# Reading a minibinder's interface with a DUF3284 protein

The starting design is a helical minibinder of 86 residues, set against a DUF3284 domain-containing protein from Lactobacillaceae. All structures and outcomes here are computed, and none has been measured in an experiment.

Target: MKLILKIAVPADYFFRRIIESSLYDIEQQTGKKLNPNQLNGYTFKRKNSNGVVSRMTITAYQPNKKYAYHMHTGRNDYDVVYNIESLENETMNLTYEETIKGSSAKVNANNHVSGFLVGWFRKRRFKKMKRQMESDYNRQETSKN

Starting design: VKLTPEQRRLFLRLLAEEGGDPNAYEEMVAAIHEASGEPPEEAEGQFDTFTPEQAAGIAASLRYMLDQPGVDSPNLKRLLELYENQ

This is the structural model for those sequences.
Amino acid sequence: MKLILKIAVPADYFFRRIIESSLYDIEQQTGKKLNPNQLNGYTFKRKNSNGVVSRMTITAYQPNKKYAYHMHTGRNDYDVVYNIESLENETMNLTYEETIKGSSAKVNANNHVSGFLVGWFRKRRFKKMKRQMESDYNRQETSKN
Amino acid sequence: VKLTPEQRRLFLRLLAEEGGDPNAYEEMVAAIHEASGEPPEEAEGQFDTFTPEQAAGIAASLRYMLDQPGVDSPNLKRLLELYENQ
Repeated sequence: MKLILKIAVPADYFFRRIIESSLYDIEQQTGKKLNPNQLNGYTFKRKNSNGVVSRMTITAYQPNKKYAYHMHTGRNDYDVVYNIESLENETMNLTYEETIKGSSAKVNANNHVSGFLVGWFRKRRFKKMKRQMESDYNRQETSKN
Repeated sequence: VKLTPEQRRLFLRLLAEEGGDPNAYEEMVAAIHEASGEPPEEAEGQFDTFTPEQAAGIAASLRYMLDQPGVDSPNLKRLLELYENQ
């Protein structure tokens, strides 16, 4: 699956926010405070809010350009890629790619209701992220005085 | 899965609220009616009664949502419990 959004923030702002979120998640799950340069290849266990344990590996780290991870939950394998392209006037393009393998991927592929729900959820989640990211950036820039 | 029509409508509202847009419920209902290709009266009934296969698909979708990093939703967890008891 691929999703493309134009986001009205600089690429370095977006990348920093994503990396800060990942470093925060790693610290909450493991107790370790990593530097960003320690992320590439880093593997850790995480627990979702429903108690499901997964193993996450950071598979790509290219500042302001690419961030990717693999997540194994026992039922599914997820490959997620964020590709970032800087544009003019403090804007960027995000290309989000997700590949799902496993038993839940089969059920979603063969079920029109589940395929719609997953697609709808993903689209809404990224639109919400875009709005929040843009709002936070504008607020930050205003408060620099 | 034997949820009442009201409980199914509550499901869609809770899911839409998790998306952060109060108008998303009506959009979701309209989109499902359009995607089903059914007459409006028959398409309306699709949310009132789910087959076992549809219920399994809903549960799989809820597991997908809860797997996503940063998702912490008591509503999604409660909904998954309803559909996992199939």

The binder's third helix makes most of the contacts. Its Tyr64 lies among target Tyr78, Ile100, Val118 and Phe121 and hydrogen-bonds to Glu98 and Arg122, while its Asp67 bonds to target Asn48 and Tyr78. From the first two helices, Leu15, Met28 and Ala31 rest on a greasy helical face formed by target Phe116, Leu117 and Trp120.

## The third helix and its neighbors

What happens with E18D, S61A and M65E? The variant scores level with the start and is not kept. Binder Asp18 gains a salt bridge to target Arg124, and Glu65 gains bridges to Arg122 and Arg125. Ala61, however, cannot make serine's hydrogen bond to the target Ser114 backbone, so gains and losses may cancel.

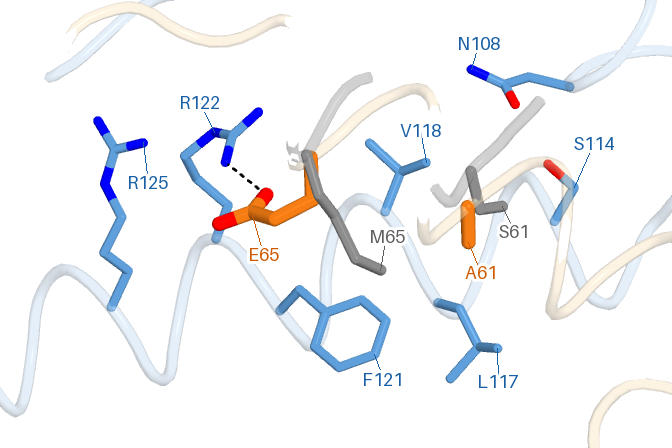
S61A and M65E near target Ser114, Phe121, Arg122 and Arg125, with old side chains gray, new ones orange and target residues blue. These views use one predicted model apiece and draw its polar contacts as dashes; some don't hold up in repeat predictions, and the text doesn't count them.

How do L15Y, D67Y and P69E fare? They score far below the start, with no reliable placement on the target. Bulky tyrosines replace a leucine that lay on target Trp120 and an aspartate that bonded to Asn48 and Tyr78, while a charge replaces the proline against target Tyr69. Any of these could be responsible.

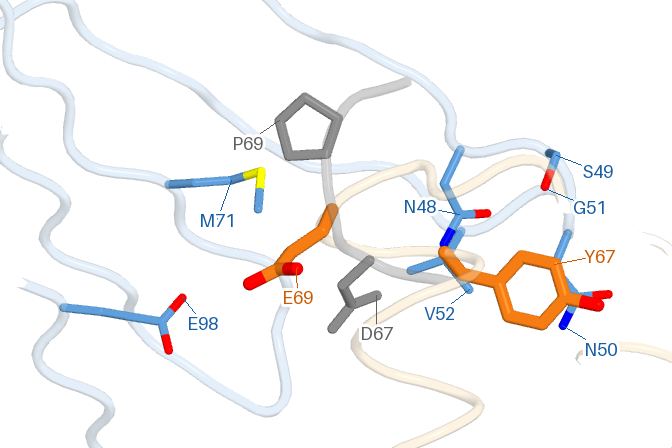
D67Y and P69E, overlaid on the earlier pose near target Asn48, Asn50 and Met71.

What about G19L, L66Y and Q68R? This variant scores above the start and becomes the best design so far, in a shifted pose. Where glycine offered almost nothing, binder Leu19 covers target Trp120, Phe121 and Arg124. Arg68 turns a glancing contact into a salt bridge with target Glu98 and a hydrogen bond to Tyr96, while Tyr66 stays against Asn50. The added burial and charge pairing may both help.

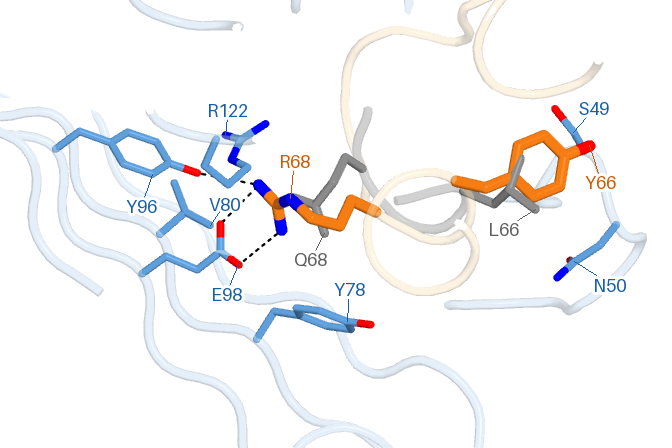
Q68R and L66Y with target Asn50, Tyr78, Tyr96 and Glu98.

Where do S61Q, L62E, Y64H and P69L lead? The result scores far below the best design so far and has no dependable pose. Binder Leu62 lay on target Phe121, Ser61 on Leu117 and Phe121, Tyr64 on Ile100 and Val118, and Pro69 on Met71. A charge and a smaller, more polar ring plausibly suit this greasy surface poorly.

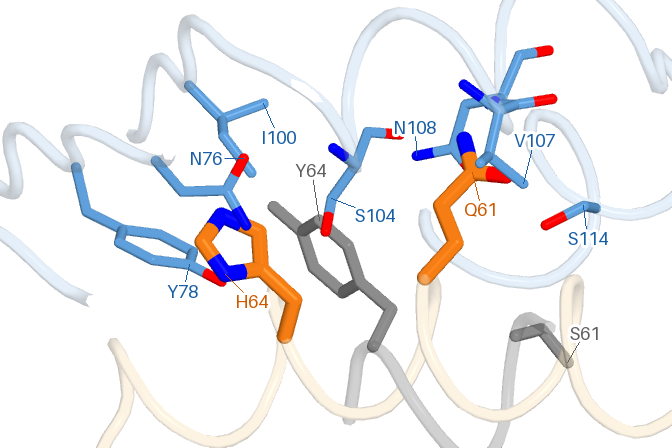
Y64H and S61Q, overlaid on the earlier pose near target Tyr78, Ile100 and Ser114.

What follows from L19N, E27N, L62R and Y64H? These score far below the best design so far, and the binder finds no settled position. Both leucines that touched target Phe121 turn polar, the acid paired with target Arg124 is neutralized, and binder Tyr64 is again replaced. The losses cannot be weighed separately.

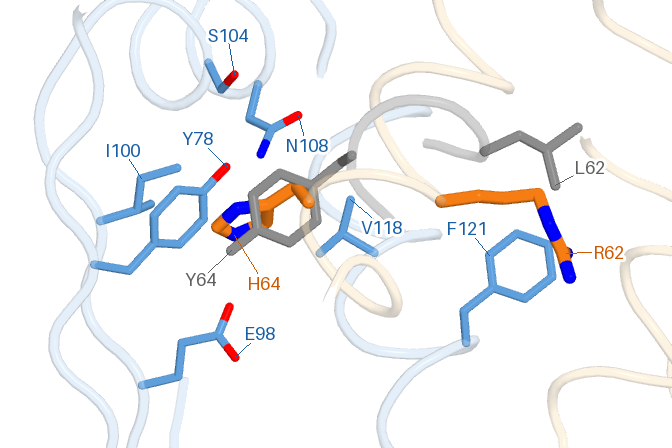
Y64H and L62R, overlaid on the earlier pose near target Glu98, Val118 and Phe121.

## The polar patch around target Thr73

How does the design respond to E18Q, G45K and D67E? It scores below the best design so far. The longer binder Glu67 trades a hydrogen bond to target Asn50 for bonds to Thr73, Asn76 and Tyr78. Meanwhile Gln18 gives up the salt bridge to target Arg125, and position 45 makes no lasting contact before or after.

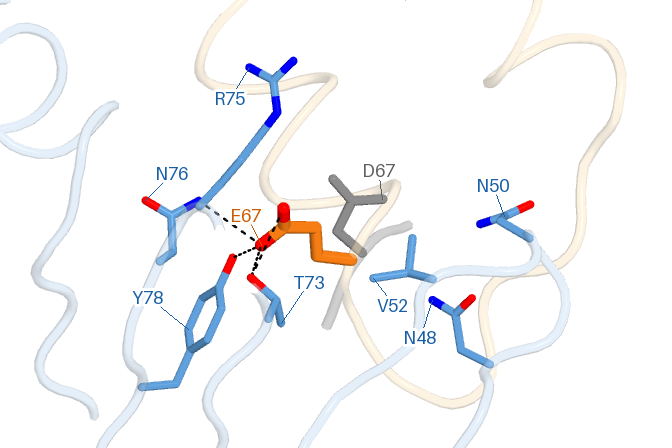
D67E among target Asn50, Thr73, Asn76 and Tyr78.

And with E18Q, S61L and D67E? The variant scores far above the best design so far and takes its place. Binder Glu67 makes the same polar network, and Gln18 now lies on target Phe121 and bonds to Arg125. Leu61 meets target Leu117 and Phe121 as serine did, but with more hydrophobic surface. Since the previous variant shares two of these mutations, the difference points to adding S61L, omitting G45K, or both.

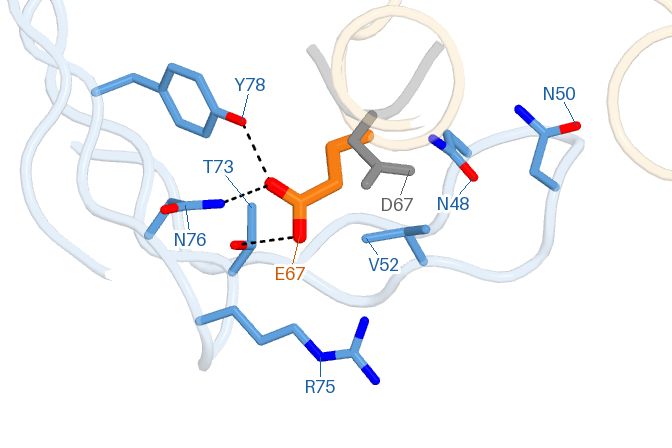
D67E with target Asn48, Thr73, Asn76 and Tyr78.

## The rim near target Val113

What do E44S, T51S and G57A do? The score is essentially unchanged, and the variant is set aside. Binder loop positions 44 and 51 stay clear of the target. Ala57 adds a methyl against target Val113 and Ser114, which glycine only grazed, but binder Ala31 and Ala60 lose contacts.

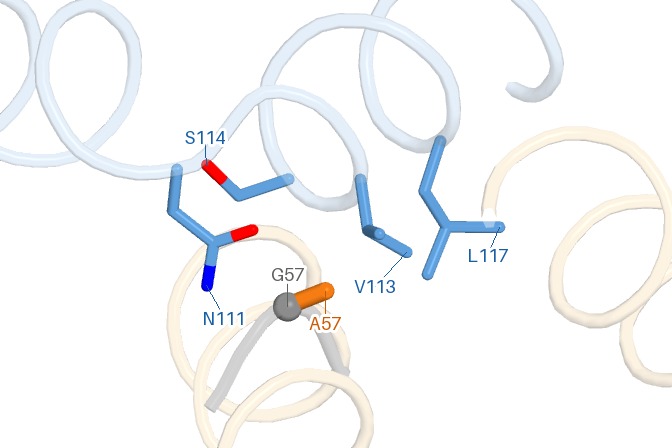
G57A beside target Val113 and Ser114.

What comes of Q54L, A56H and V71N? Together they score far below the best design so far. Binder positions 54 and 56 only skim the target, before and after. Asn71 exchanges valine's contact with target Phe121 for hydrogen bonds to Asn50 and Arg125. Lost hydrophobic cover may matter, but the contacts do not explain so large a drop.

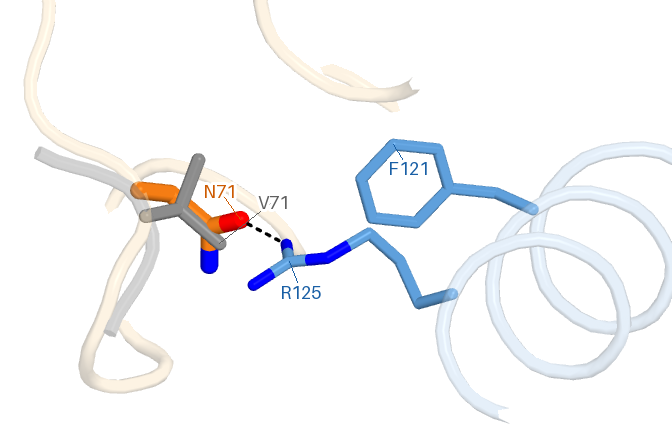
V71N near target Phe121 and Arg125.

## The helical face and the adjoining strands

How do L19H, Y64F and E67L compare? They score far below the best design so far, leaving the pose uncertain. Binder Phe64 lacks the hydroxyl that bonded to target Glu98 and Arg122, and Leu67 cannot bond to the side chains of Thr73, Asn76 and Tyr78. His19 also brings polarity to a site that faced target Trp120.

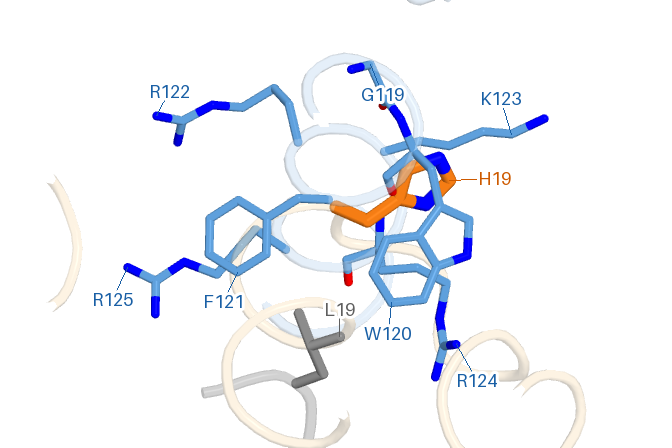
L19H, overlaid on the earlier pose near target Trp120, Phe121 and Arg124.

What is the effect of Q18M, Q54A, L61V and R68Y? This set scores far below the best design so far. Binder Met18 loses the hydrogen bonds to target Arg125, and the shorter Val61 touches Val118 instead of Phe121. Tyr68 fits against the target's strands but forfeits the Glu98 salt bridge, while position 54 remains marginal.

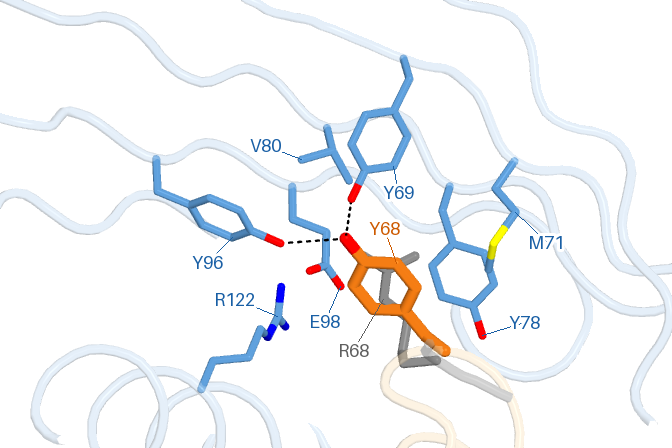
R68Y among target Tyr69, Tyr78, Tyr96 and Glu98.

Where do Q18E, Y66M and R68Q land? They score about even with the best design so far, which is retained. Binder Glu18 moves from target Phe121 and Arg125 to a backbone bond with Lys128, and Met66 keeps Asn50 but loses Val52. Gln68 scarcely reaches target Glu98. That salt bridge therefore seems dispensable, and its loss alone is unlikely to explain the previous result.

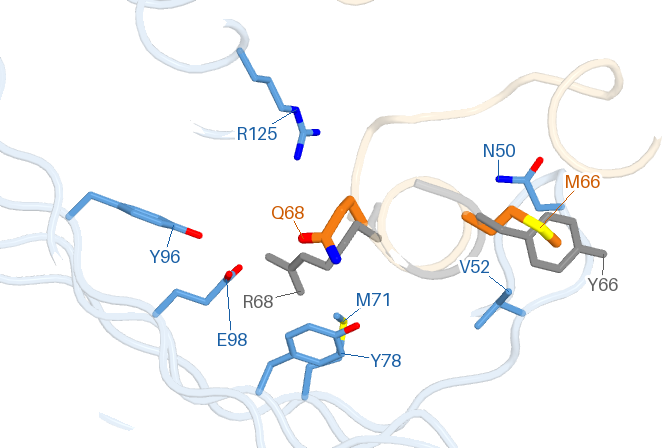
R68Q and Y66M near target Asn50, Val52, Tyr78 and Glu98.

What happens with L19E, M28V, A31L and L61E? The variant scores far below the best design so far and cannot be placed with confidence. Acids replace two leucines that covered target Leu117, Trp120 and Phe121, where burying charge is probably costly. The other two mutations reshape binder side chains that lay on target Trp120.

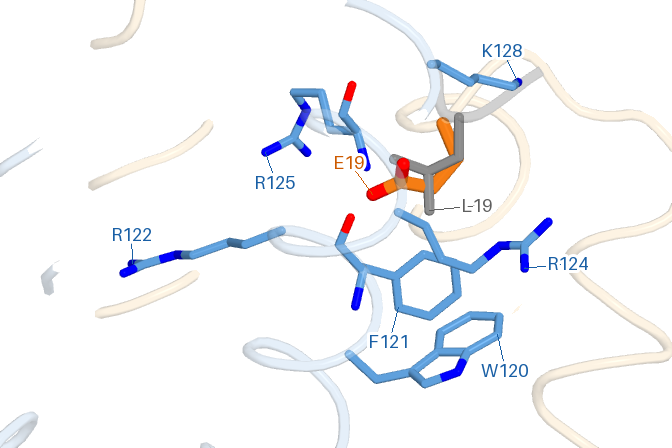
L19E near target Trp120, Phe121 and Arg124.

What about L12E, T51S, G57A and P69L? This combination scores above the best design so far and replaces it. Binder Leu69 lies on target Phe121 and Arg122, whereas proline touched Met71. Ala57 again meets target Val113 and Ser114, and positions 12 and 51 make no stable contact. T51S and G57A brought no gain earlier, so Leu69 is a plausible contributor, although it is never tested alone and also appeared in a low-scoring variant.

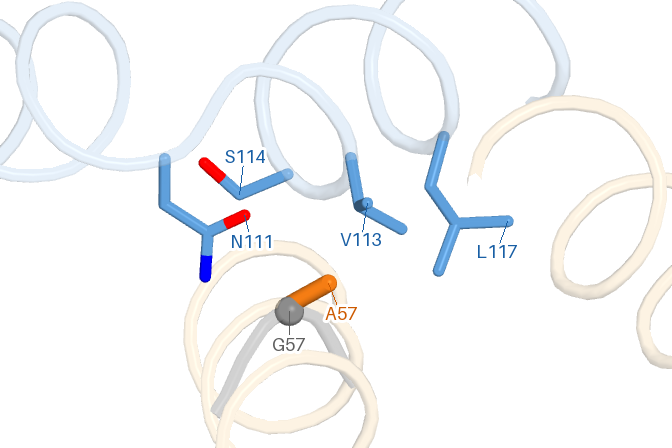
G57A next to target Asn111, Val113 and Ser114.

How do L15Y, E27R, M28F and Y66F turn out? They score far below the best design so far, with no trustworthy pose. Binder Arg27 puts a like charge where glutamate paired with target Arg124. Rings at 15 and 28 may crowd target Phe121 and Trp120, and Phe66 removes a hydroxyl beside Asn50.

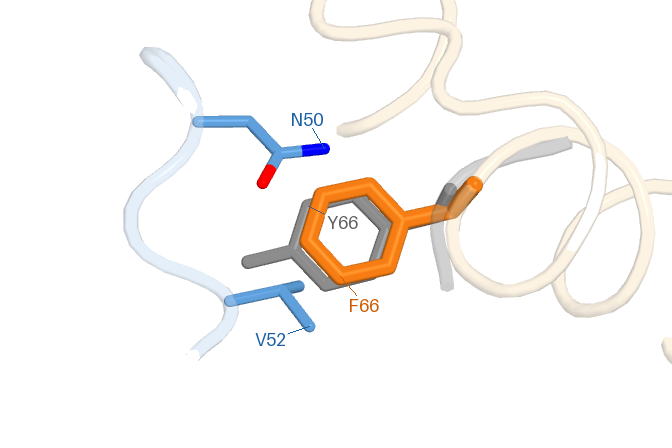
Y66F, overlaid on the earlier pose beside target Asn50 and Val52.

What results from L19F, E27W and Y64K? The score falls far below the best design so far, and the placement is unresolved. Binder Phe19 adds bulk where leucine fitted against target Trp120, and Trp27 cannot form the Arg124 salt bridge. Lys64 replaces a well-packed ring with a positive charge that may be repelled by target Arg122.

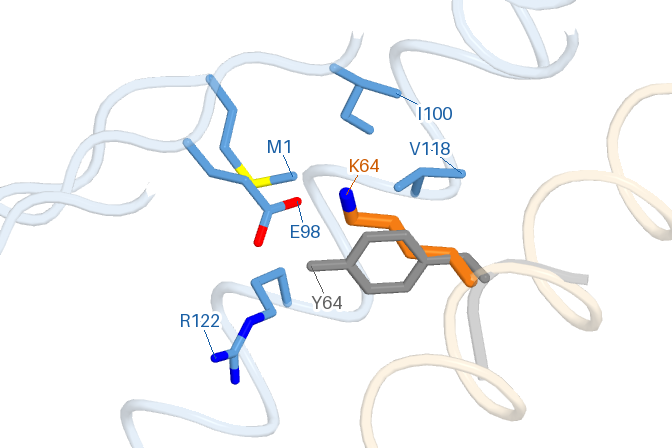
Y64K, overlaid on the earlier pose near target Glu98, Ile100 and Arg122.

## What the target asks of a binder

The best design overall carries L12E, E18Q, G19L, T51S, G57A, S61L, L66Y, D67E, Q68R and P69L. It scores far above the start, and its interface is predicted with confidence.

Final design: VKLTPEQRRLFERLLAEQLGDPNAYEEMVAAIHEASGEPPEEAEGQFDTFSPEQAAAIAALLRYMYERLGVDSPNLKRLLELYENQ

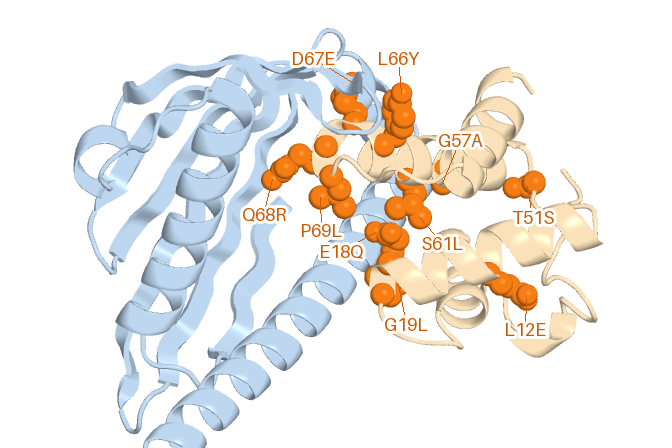
The final complex, with the target pale blue, the binder pale orange and side chains that differ from the start as orange spheres.

The predictions favor hydrophobic cover over target Leu117, Trp120 and Phe121, supplied by binder leucines at 15, 19, 61 and 69 and by Met28. They also favor tyrosine at binder position 64, with its ring on target Ile100 and Val118 and its hydroxyl toward Glu98 and Arg122. Every variant replacing it scores far lower, though always with other mutations present.

Around this core, the favored design has Glu67 reaching target Thr73, Asn76 and Tyr78, and Glu27 paired with target Arg124. Binder positions 18, 66 and 68 tolerate some change. The predictions argue against polar or charged replacements at 19 and 62, an acid at 61, extra aromatic bulk at 15, 19 and 28, and removing the acids at 27 and 67. Because mutations always come in groups, each of these preferences is an inference.